Interviewer: An arginine stands out at this site on the target, a bacterial stress-response A/B barrel domain-containing protein, because the starting minibinder meets it with both a salt bridge and a backbone hydrogen bond.

The target sequence is: MIHHIVLFRLKPGITWDSPEVRAAEELQERMGEEIPDLRAWTCGRNITDRAAAHDYAVLGLLDDEAALARYLAHPFHRRTAEAWTALSDRVLADIPARPAPPTTRFPHHPEGDSRVRTR

The 69-residue starting binder is: SRFNYSSLSEADRAIIQANFHVDDIVKYPDAYGFTPEEAEKYAGKKEEEVDLDEAFAIAMGYDPKKKKQ

Folding the sequences together gives this model.
Amino acid sequence: MIHHIVLFRLKPGITWDSPEVRAAEELQERMGEEIPDLRAWTCGRNITDRAAAHDYAVLGLLDDEAALARYLAHPFHRRTAEAWTALSDRVLADIPARPAPPTTRFPHHPEGDSRVRTR
Amino acid sequence: SRFNYSSLSEADRAIIQANFHVDDIVKYPDAYGFTPEEAEKYAGKKEEEVDLDEAFAIAMGYDPKKKKQ
């Protein structure tokens, strides 16, 4: 499994008060529900005042290289990338993850199990 | 240790080919793991002019071992 890790730094003069930045943030918050290959998705703003800290982070869990490739090619990822490229710079790492513990029923159907809460 | 697009299943390659555009590399290079300099080599290229295995190997840089420590 793969931990997909991205850290974003807002470009100079861009702040969280901008409606454009808030709209871009909302796209990141929707990634986990829009892209089926994401087994888990965590995102959020930095909460520390350290010089080395970036402004925003996302963490995705993907099964393998094929899942990563499908995620990167997904139209919703493109929409989100378009929004964030204008606003930020990013660094990323894709690292090996231990296998997640299996769910009791639906390791592959986030839309169809109680974890999704939607179908 | 680099991503190998050609080792994907036929179904997975079809999904990626239907959705992935060379222009995405140029427009959003950092989202695909490209430097601006690497991405510039794809500017103005048509998809049939691009080696997808090479482009995806660069784009899908997911192996931590390729980074210098």
């Amino acid at each position: 499994m793969i931990h997909h890790i991205v850290l974003f730094r807002l470009k100079p003069g861009i702040t969280w008060d901008s409606p454009e930045v808030r709209a871009a943030e909302e796209l990141q918050e929707r990634m986990g529900e829009e892209i089926p290959d994401l087994r888990a998705w965590t995102c959020g703003r930095n909460i520390t005042d350290r010089a080395a800290a970036h402004d925003y982070a996302v963490l995705g869990l993907l099964d393998d290289e094929a899942a990563l490739a499908r995620y990167l090619a997904h139209p919703f990822h493109r929409r989100t990338a378009e929004a964030w490229t204008a606003l930020s710079d990013r660094v990323l790492a894709d690292i090996p993850a231990r296998p997640a513990p299996p769910t009791t029923r639906f390791p592959h159907h986030p839309e169809g199990d109680s974890r999704v809460r939607t179908r | 240790s680099r991503f190998n697009y050609s080792s994907l299943s036929e179904a997975d390659r079809a999904i990626i080919q239907a959705n992935f555009h060379v222009d995405d590399i140029v427009k959003y290079p950092d989202a695909y793991g490209f430097t601006p300099e690497e991405a510039e080599k794809y500017a103005g290229k048509k998809e049939e002019e691009v080696d997808l295995d090479e482009a995806f190997a660069i784009a899908m840089g997911y192996d931590p071992k390729k980074k210098k420590q």

What surrounds that arginine?

Designer: It is the target's Arg78, on a mostly helical surface where Ala66, Ala69, Leu72 and Ala73 form a nonpolar patch among the charged Glu65, Arg70 and Glu82. All the structures and outcomes here are computed predictions, with no experimental test behind them.

Interviewer: How does the binder mutant Asp12Glu + Asp24Leu compare with the start?

Designer: Predicted affinity is lower. In the starting binder, Asp12 in helix 1 forms a salt bridge with target Arg70, and Asp24 in helix 2 forms one with target Arg78. Glutamate keeps the charge but lengthens the reach, while leucine removes the charge altogether. The mutant cannot be placed reliably on the target, and either change could be responsible. The start remains the running best.

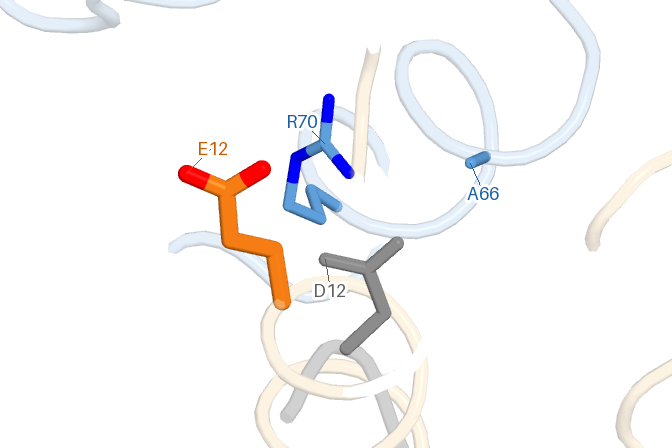
Asp12Glu is overlaid on the earlier design's pose near target Ala66 and Arg70, with the old side chain gray, the new one orange and target residues blue. These views use one predicted model apiece and draw its polar contacts as dashes; the discussion ignores those that don't recur across predictions.

Interviewer: What does Ala59Leu do?

Designer: It gives higher predicted affinity and becomes the running best. Ala59, in the binder's helix 4, only grazes target Leu72, whereas leucine rests against it, plausibly filling a nonpolar gap. Other contacts shift too. Binder Ile15, His21 and Phe56 now meet target Arg70, Arg78 and Glu65, respectively, while binder Ile16 loses touch with target Arg70 and Ala73.

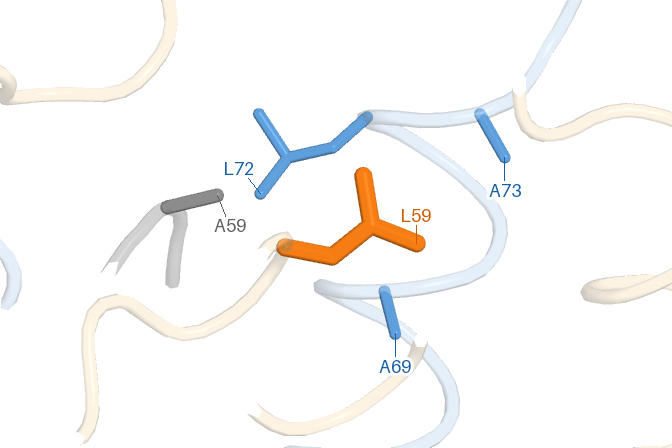
Ala59Leu is shown with target Ala69, Leu72 and Ala73.

Interviewer: With Leu59 in the binder, what about Tyr28His + Ala31Gly?

Designer: Predicted affinity is higher, and both loop changes are carried forward. Binder Tyr28 lies against target Glu82 and Thr85, while the smaller histidine stays on Glu82 and adds a hydrogen bond to it. Binder position 31 only brushes the target as either alanine or glycine. Nearby, binder Asp30 moves from target Arg90 to Glu82 and Thr85. The hydrogen bond may help, or glycine may let the loop settle differently, but the two effects cannot be separated.

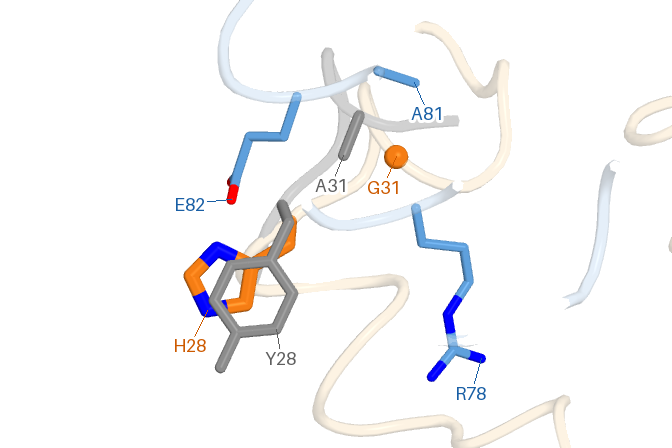
Tyr28His + Ala31Gly is shown near target Arg78, Ala81 and Glu82, with the old binder overlaid on the new pose.

Interviewer: How does Ile16Gln + Asp30Tyr fare?

Designer: Its predicted affinity is far lower, so neither change stays. In the running best, Ile16 of helix 1 contacts target Ala69 and Arg70, and the loop's Asp30 contacts target Glu82 and Thr85. No dependable arrangement emerges for the mutant. A polar amide may suit the alanine patch poorly, or the tyrosine ring may crowd the loop.

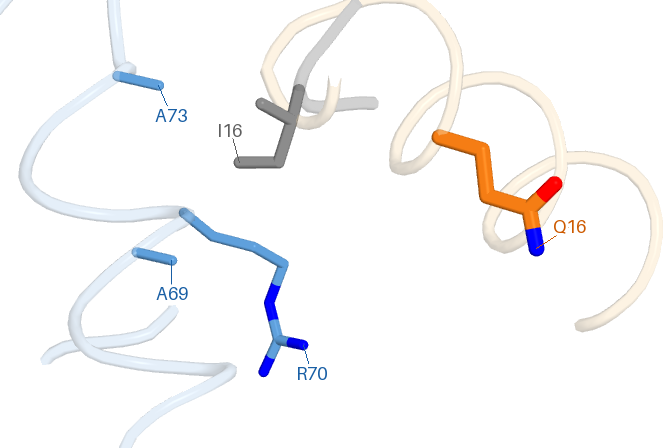
Ile16Gln is overlaid on the earlier pose beside target Ala69, Arg70 and Ala73.

Interviewer: And Gly31His + Leu59Phe?

Designer: That pair has much lower predicted affinity and is dropped. Phenylalanine at binder position 59 touches target Leu72 and Ala73, just as leucine does. The new His31 hydrogen bonds to target Glu82, but binder His28 loses its hold on that residue, and binder Ile16 leaves target Arg70. The histidines may be competing for one partner, although a poorer fit of the phenylalanine ring is also possible.

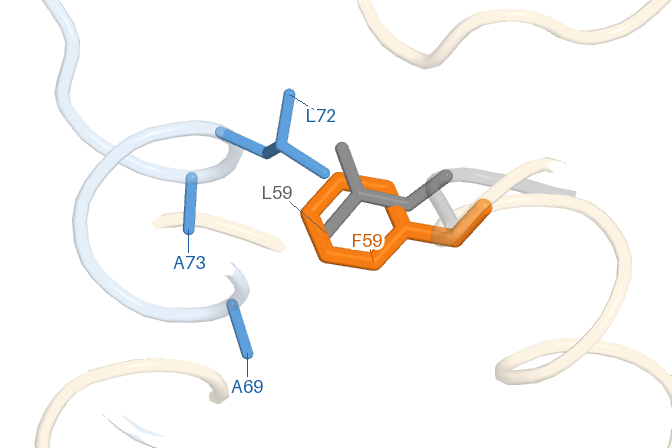
Leu59Phe appears alongside target Ala69, Leu72 and Ala73.

Interviewer: What happens with Tyr32Ser?

Designer: Predicted affinity is far lower from this change alone. In the running best, the loop residue Tyr32 lies against target Arg78 and hydrogen bonds to it. Serine also has a hydroxyl, but probably lacks the reach and the broad face to do either job. The mutant's position on the target is uncertain, and tyrosine stays.

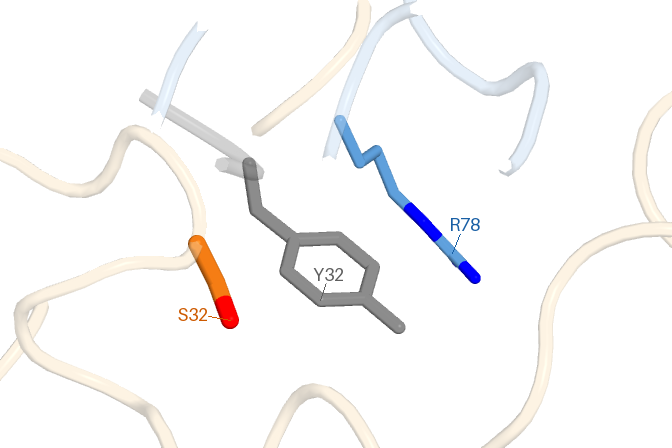
Tyr32Ser is superimposed on the earlier pose next to target Arg78.

Interviewer: What about Phe56Tyr?

Designer: The result is much lower predicted affinity. Phe56, in the binder's helix 4, sits on target Ala69, and the mutant has no trustworthy placement. Tyrosine adds only a hydroxyl, but an alanine methyl group offers it no hydrogen bond, so I infer that this spot lacks either the room or a polar partner. Phenylalanine is retained.

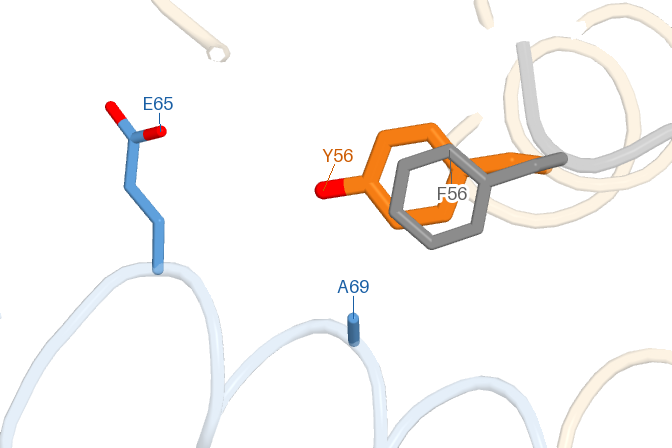
Phe56Tyr is shown with target Glu65 and Ala69.

Interviewer: How does Ile15Glu + Asp30Gln come out?

Designer: It is far lower in predicted affinity than the running best. Binder Ile15, in helix 1, leans on target Arg70, while binder Asp30 lies by target Glu82 and Thr85. Glutamate near an arginine sounds attractive, but arginine also has a nonpolar stem that isoleucine may cover better. With no clear bound arrangement, the glutamine is just as much a suspect.

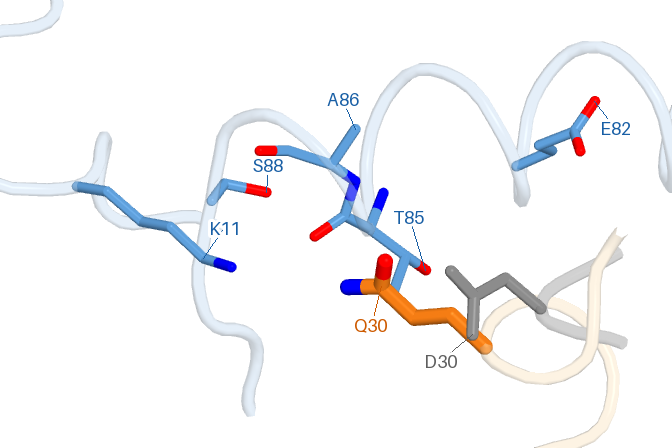
Asp30Gln is overlaid on the earlier pose among target residues including Glu82, Thr85 and Ala86.

Interviewer: What is the effect of Phe3Glu + Tyr62Met?

Designer: Predicted affinity is much lower, and the running best stands. Both positions are in binder loops, where Phe3 covers target Glu65 and Ala66, and Tyr62 hydrogen bonds to the same Glu65. The mutant's contacts are unresolved, but it would bring a negative charge near that glutamate while removing a hydrogen bond donor. Either could be costly.

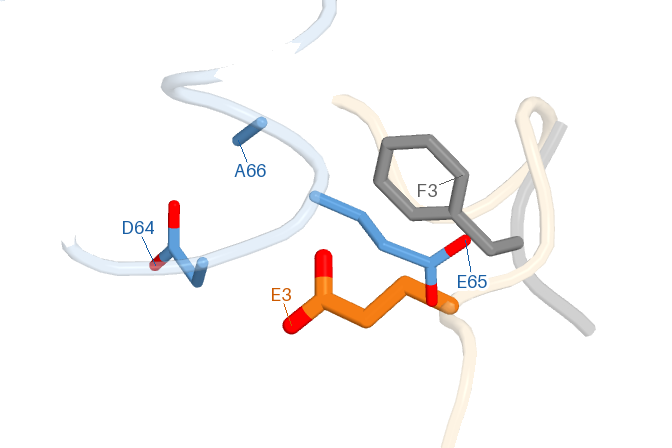
Phe3Glu is laid over the earlier pose near target Asp64, Glu65 and Ala66.

Interviewer: And Ile25Met + Leu52Phe?

Designer: Predicted affinity is far higher, making this the running best. Neither position 25 in the binder's helix 2 nor position 52 in its helix 4 keeps a consistent contact with the target, before or after. Some contacts even disappear: binder Ile16 with target Arg70, binder Asp30 with target Glu82, and the hydrogen bond from binder Tyr62 to target Glu65. The contacts do not explain the gain. Better packing within the binder is one possibility, and neither change can be credited alone.

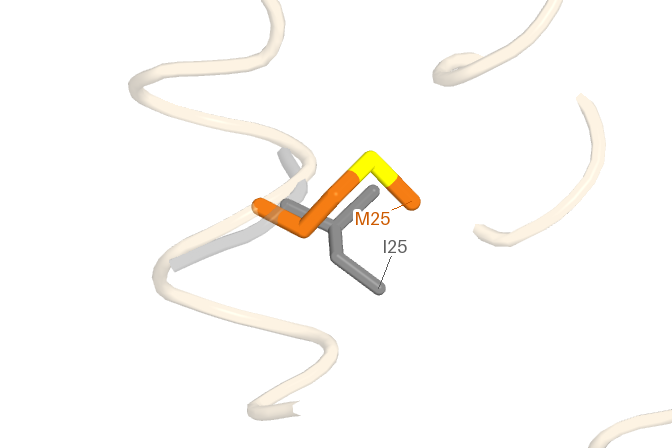
Ile25Met is shown with no target residue near enough to draw.

Interviewer: On that background, what does Asp12His + Leu59Asn do?

Designer: It leaves predicted affinity far lower. Binder Asp12 pairs with target Arg70, and binder Leu59 covers target Leu72 and Ala73. Histidine gives up the negative charge, while asparagine brings a polar group to a nonpolar surface. Both look unfavorable, though the mutant yields no reliable complex to confirm either explanation.

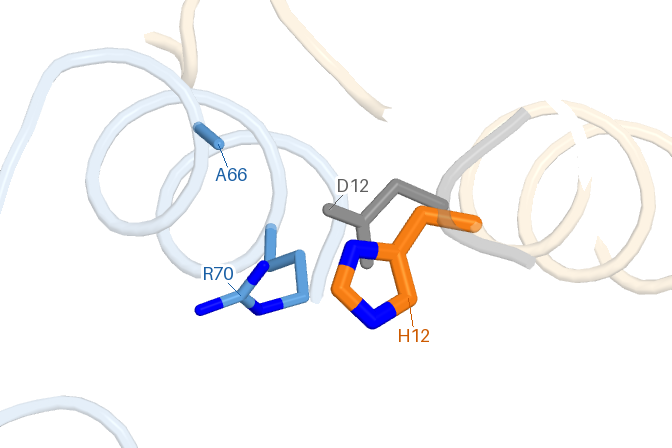
Asp12His is superimposed on the earlier pose with target Ala66 and Arg70.

Interviewer: How about Phe3Tyr + Asp12Lys?

Designer: Much lower predicted affinity rules it out. Lysine puts a positive charge where binder Asp12 forms its salt bridge to target Arg70, so repulsion is plausible. Tyrosine adds a hydroxyl to the binder ring that rests on target Glu65 and Ala66. How this mutant would sit is unclear, as is each change's share of the loss.

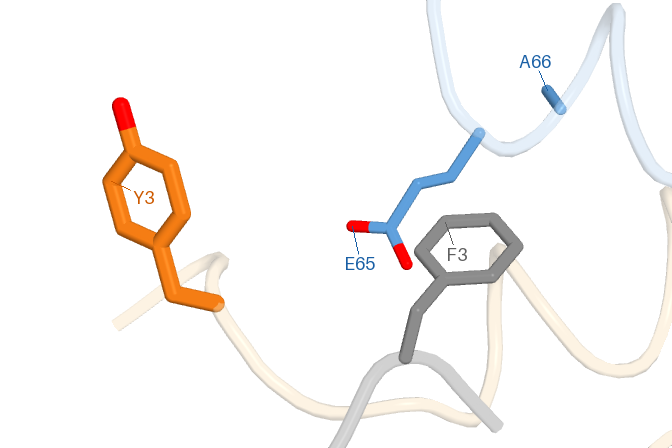
Phe3Tyr is overlaid on the earlier pose beside target Glu65 and Ala66.

Interviewer: What comes of Asn19Trp + Asp24Gln?

Designer: Predicted affinity is far lower here too. Asn19, in the binder's helix 1, fits against target Ala73 and Pro75 and makes a backbone hydrogen bond with target Arg78, the salt bridge partner of binder Asp24. Tryptophan may be too bulky for that close approach, and glutamine cannot supply the charge. The mutant finds no convincing position and is set aside.

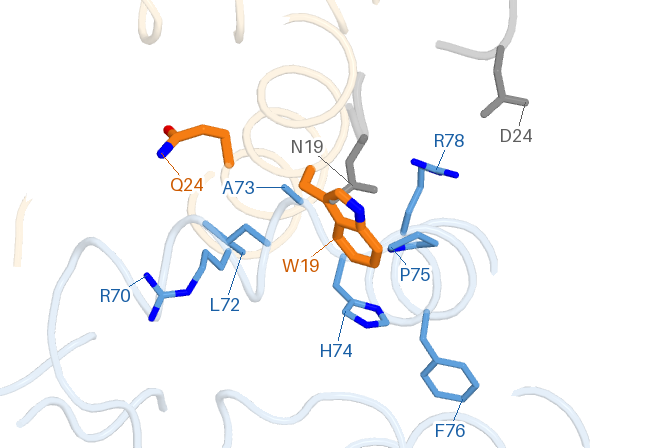
Asn19Trp + Asp24Gln is laid over the earlier pose among target residues including Ala73, Pro75 and Arg78.

Interviewer: And Phe3Val + Ser7Asp?

Designer: This mutant has lower predicted affinity and is not kept. Valine at binder position 3 still touches target Glu65 but no longer reaches target Ala66. Position 7, also in a binder loop, has no lasting target contact as serine or aspartate. The reduced coverage is a reasonable explanation, though the added charge could matter indirectly.

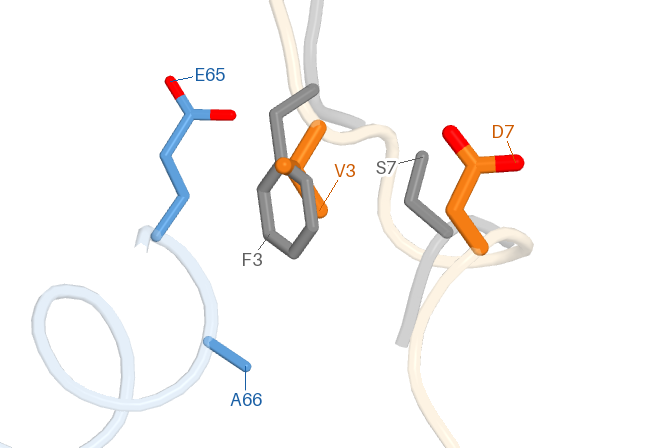
Phe3Val + Ser7Asp appears with target Glu65 and Ala66.

Interviewer: How does Phe3Leu + Leu8Glu compare?

Designer: Its predicted affinity is far lower. The binder's loop residues Phe3 and Leu8 both contact target Ala66. Shrinking one and charging the other may spoil the nonpolar cover over that alanine, but the mutant's placement is too uncertain to show it.

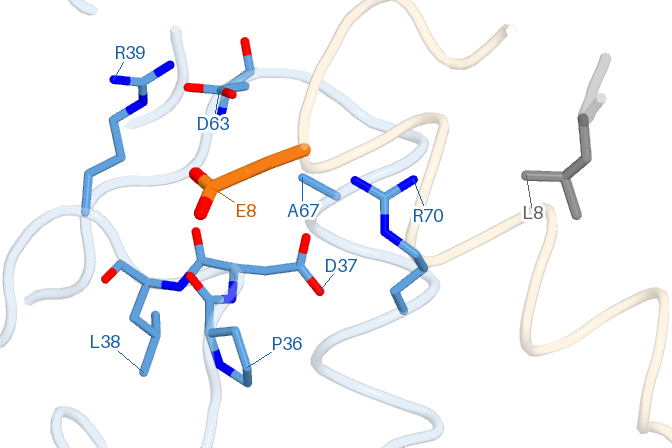
Leu8Glu is overlaid on the earlier pose near target residues including Asp63, Ala67 and Arg70.

Interviewer: What does His28Trp do?

Designer: It makes predicted affinity much lower. Binder His28 both touches and hydrogen bonds to target Glu82. Tryptophan can also donate a hydrogen bond, but its larger ring may not present the donor in the same place. No well-defined complex is predicted, and histidine stays.

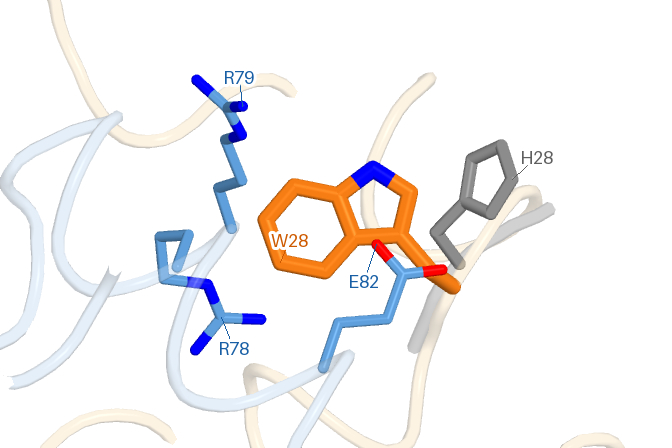
His28Trp is shown with target Arg78, Arg79 and Glu82.

Interviewer: And His28Lys?

Designer: Again, predicted affinity is far lower. Lysine could in principle replace histidine's hydrogen bond with a salt bridge to target Glu82, yet the mutant has no reliable bound position. This suggests that the compact ring's geometry matters more here than an opposite charge.

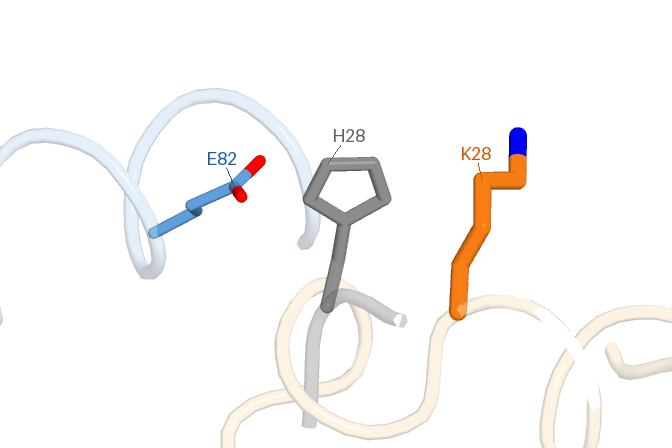
His28Lys is superimposed on the earlier pose beside target Glu82.

Interviewer: Which design is best overall?

Designer: It carries Ile25Met + Tyr28His + Ala31Gly + Leu52Phe + Ala59Leu. Its predicted affinity is far higher than the start's, and its interface is modelled with confidence.

Its sequence is: SRFNYSSLSEADRAIIQANFHVDDMVKHPDGYGFTPEEAEKYAGKKEEEVDFDEAFAILMGYDPKKKKQ

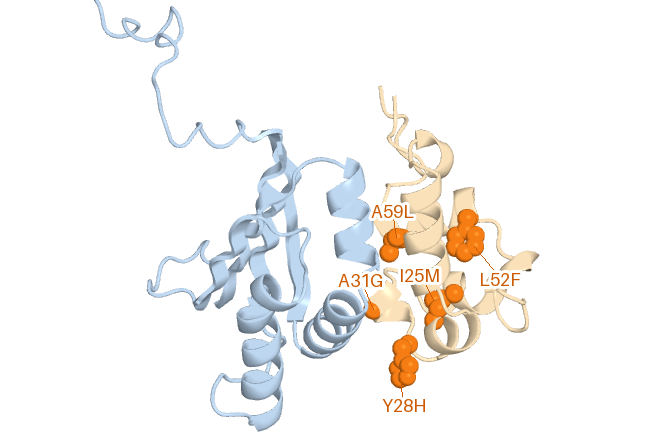
The whole final complex is shown with the target pale blue, the binder pale orange and side chains that differ from the start as orange spheres.

Interviewer: So what does this target want from a binder?

Designer: The predictions favor fitted nonpolar side chains over its alanine-rich patch: binder Phe3 and Leu8 on target Ala66, binder Ile16, Phe56 and Met60 on target Ala69, and binder Leu59 on target Leu72 and Ala73. Around the patch, they favor specific partners for the charged residues. Target Arg70 takes binder Asp12 and Ile15, target Arg78 takes binder Asn19, Asp24 and Tyr32, and target Glu82 takes binder His28, in a loop that includes Gly31. Away from the interface, binder Met25 and Phe52 are favored as a pair.

The clearest things to avoid in the binder come from single changes: serine at 32, an added hydroxyl at 56, and tryptophan or lysine at 28. The paired changes suggest, less certainly, that a design should also avoid replacing the two aspartates that meet the arginines, adding bulk at close contacts, or putting polar side chains over the nonpolar patch.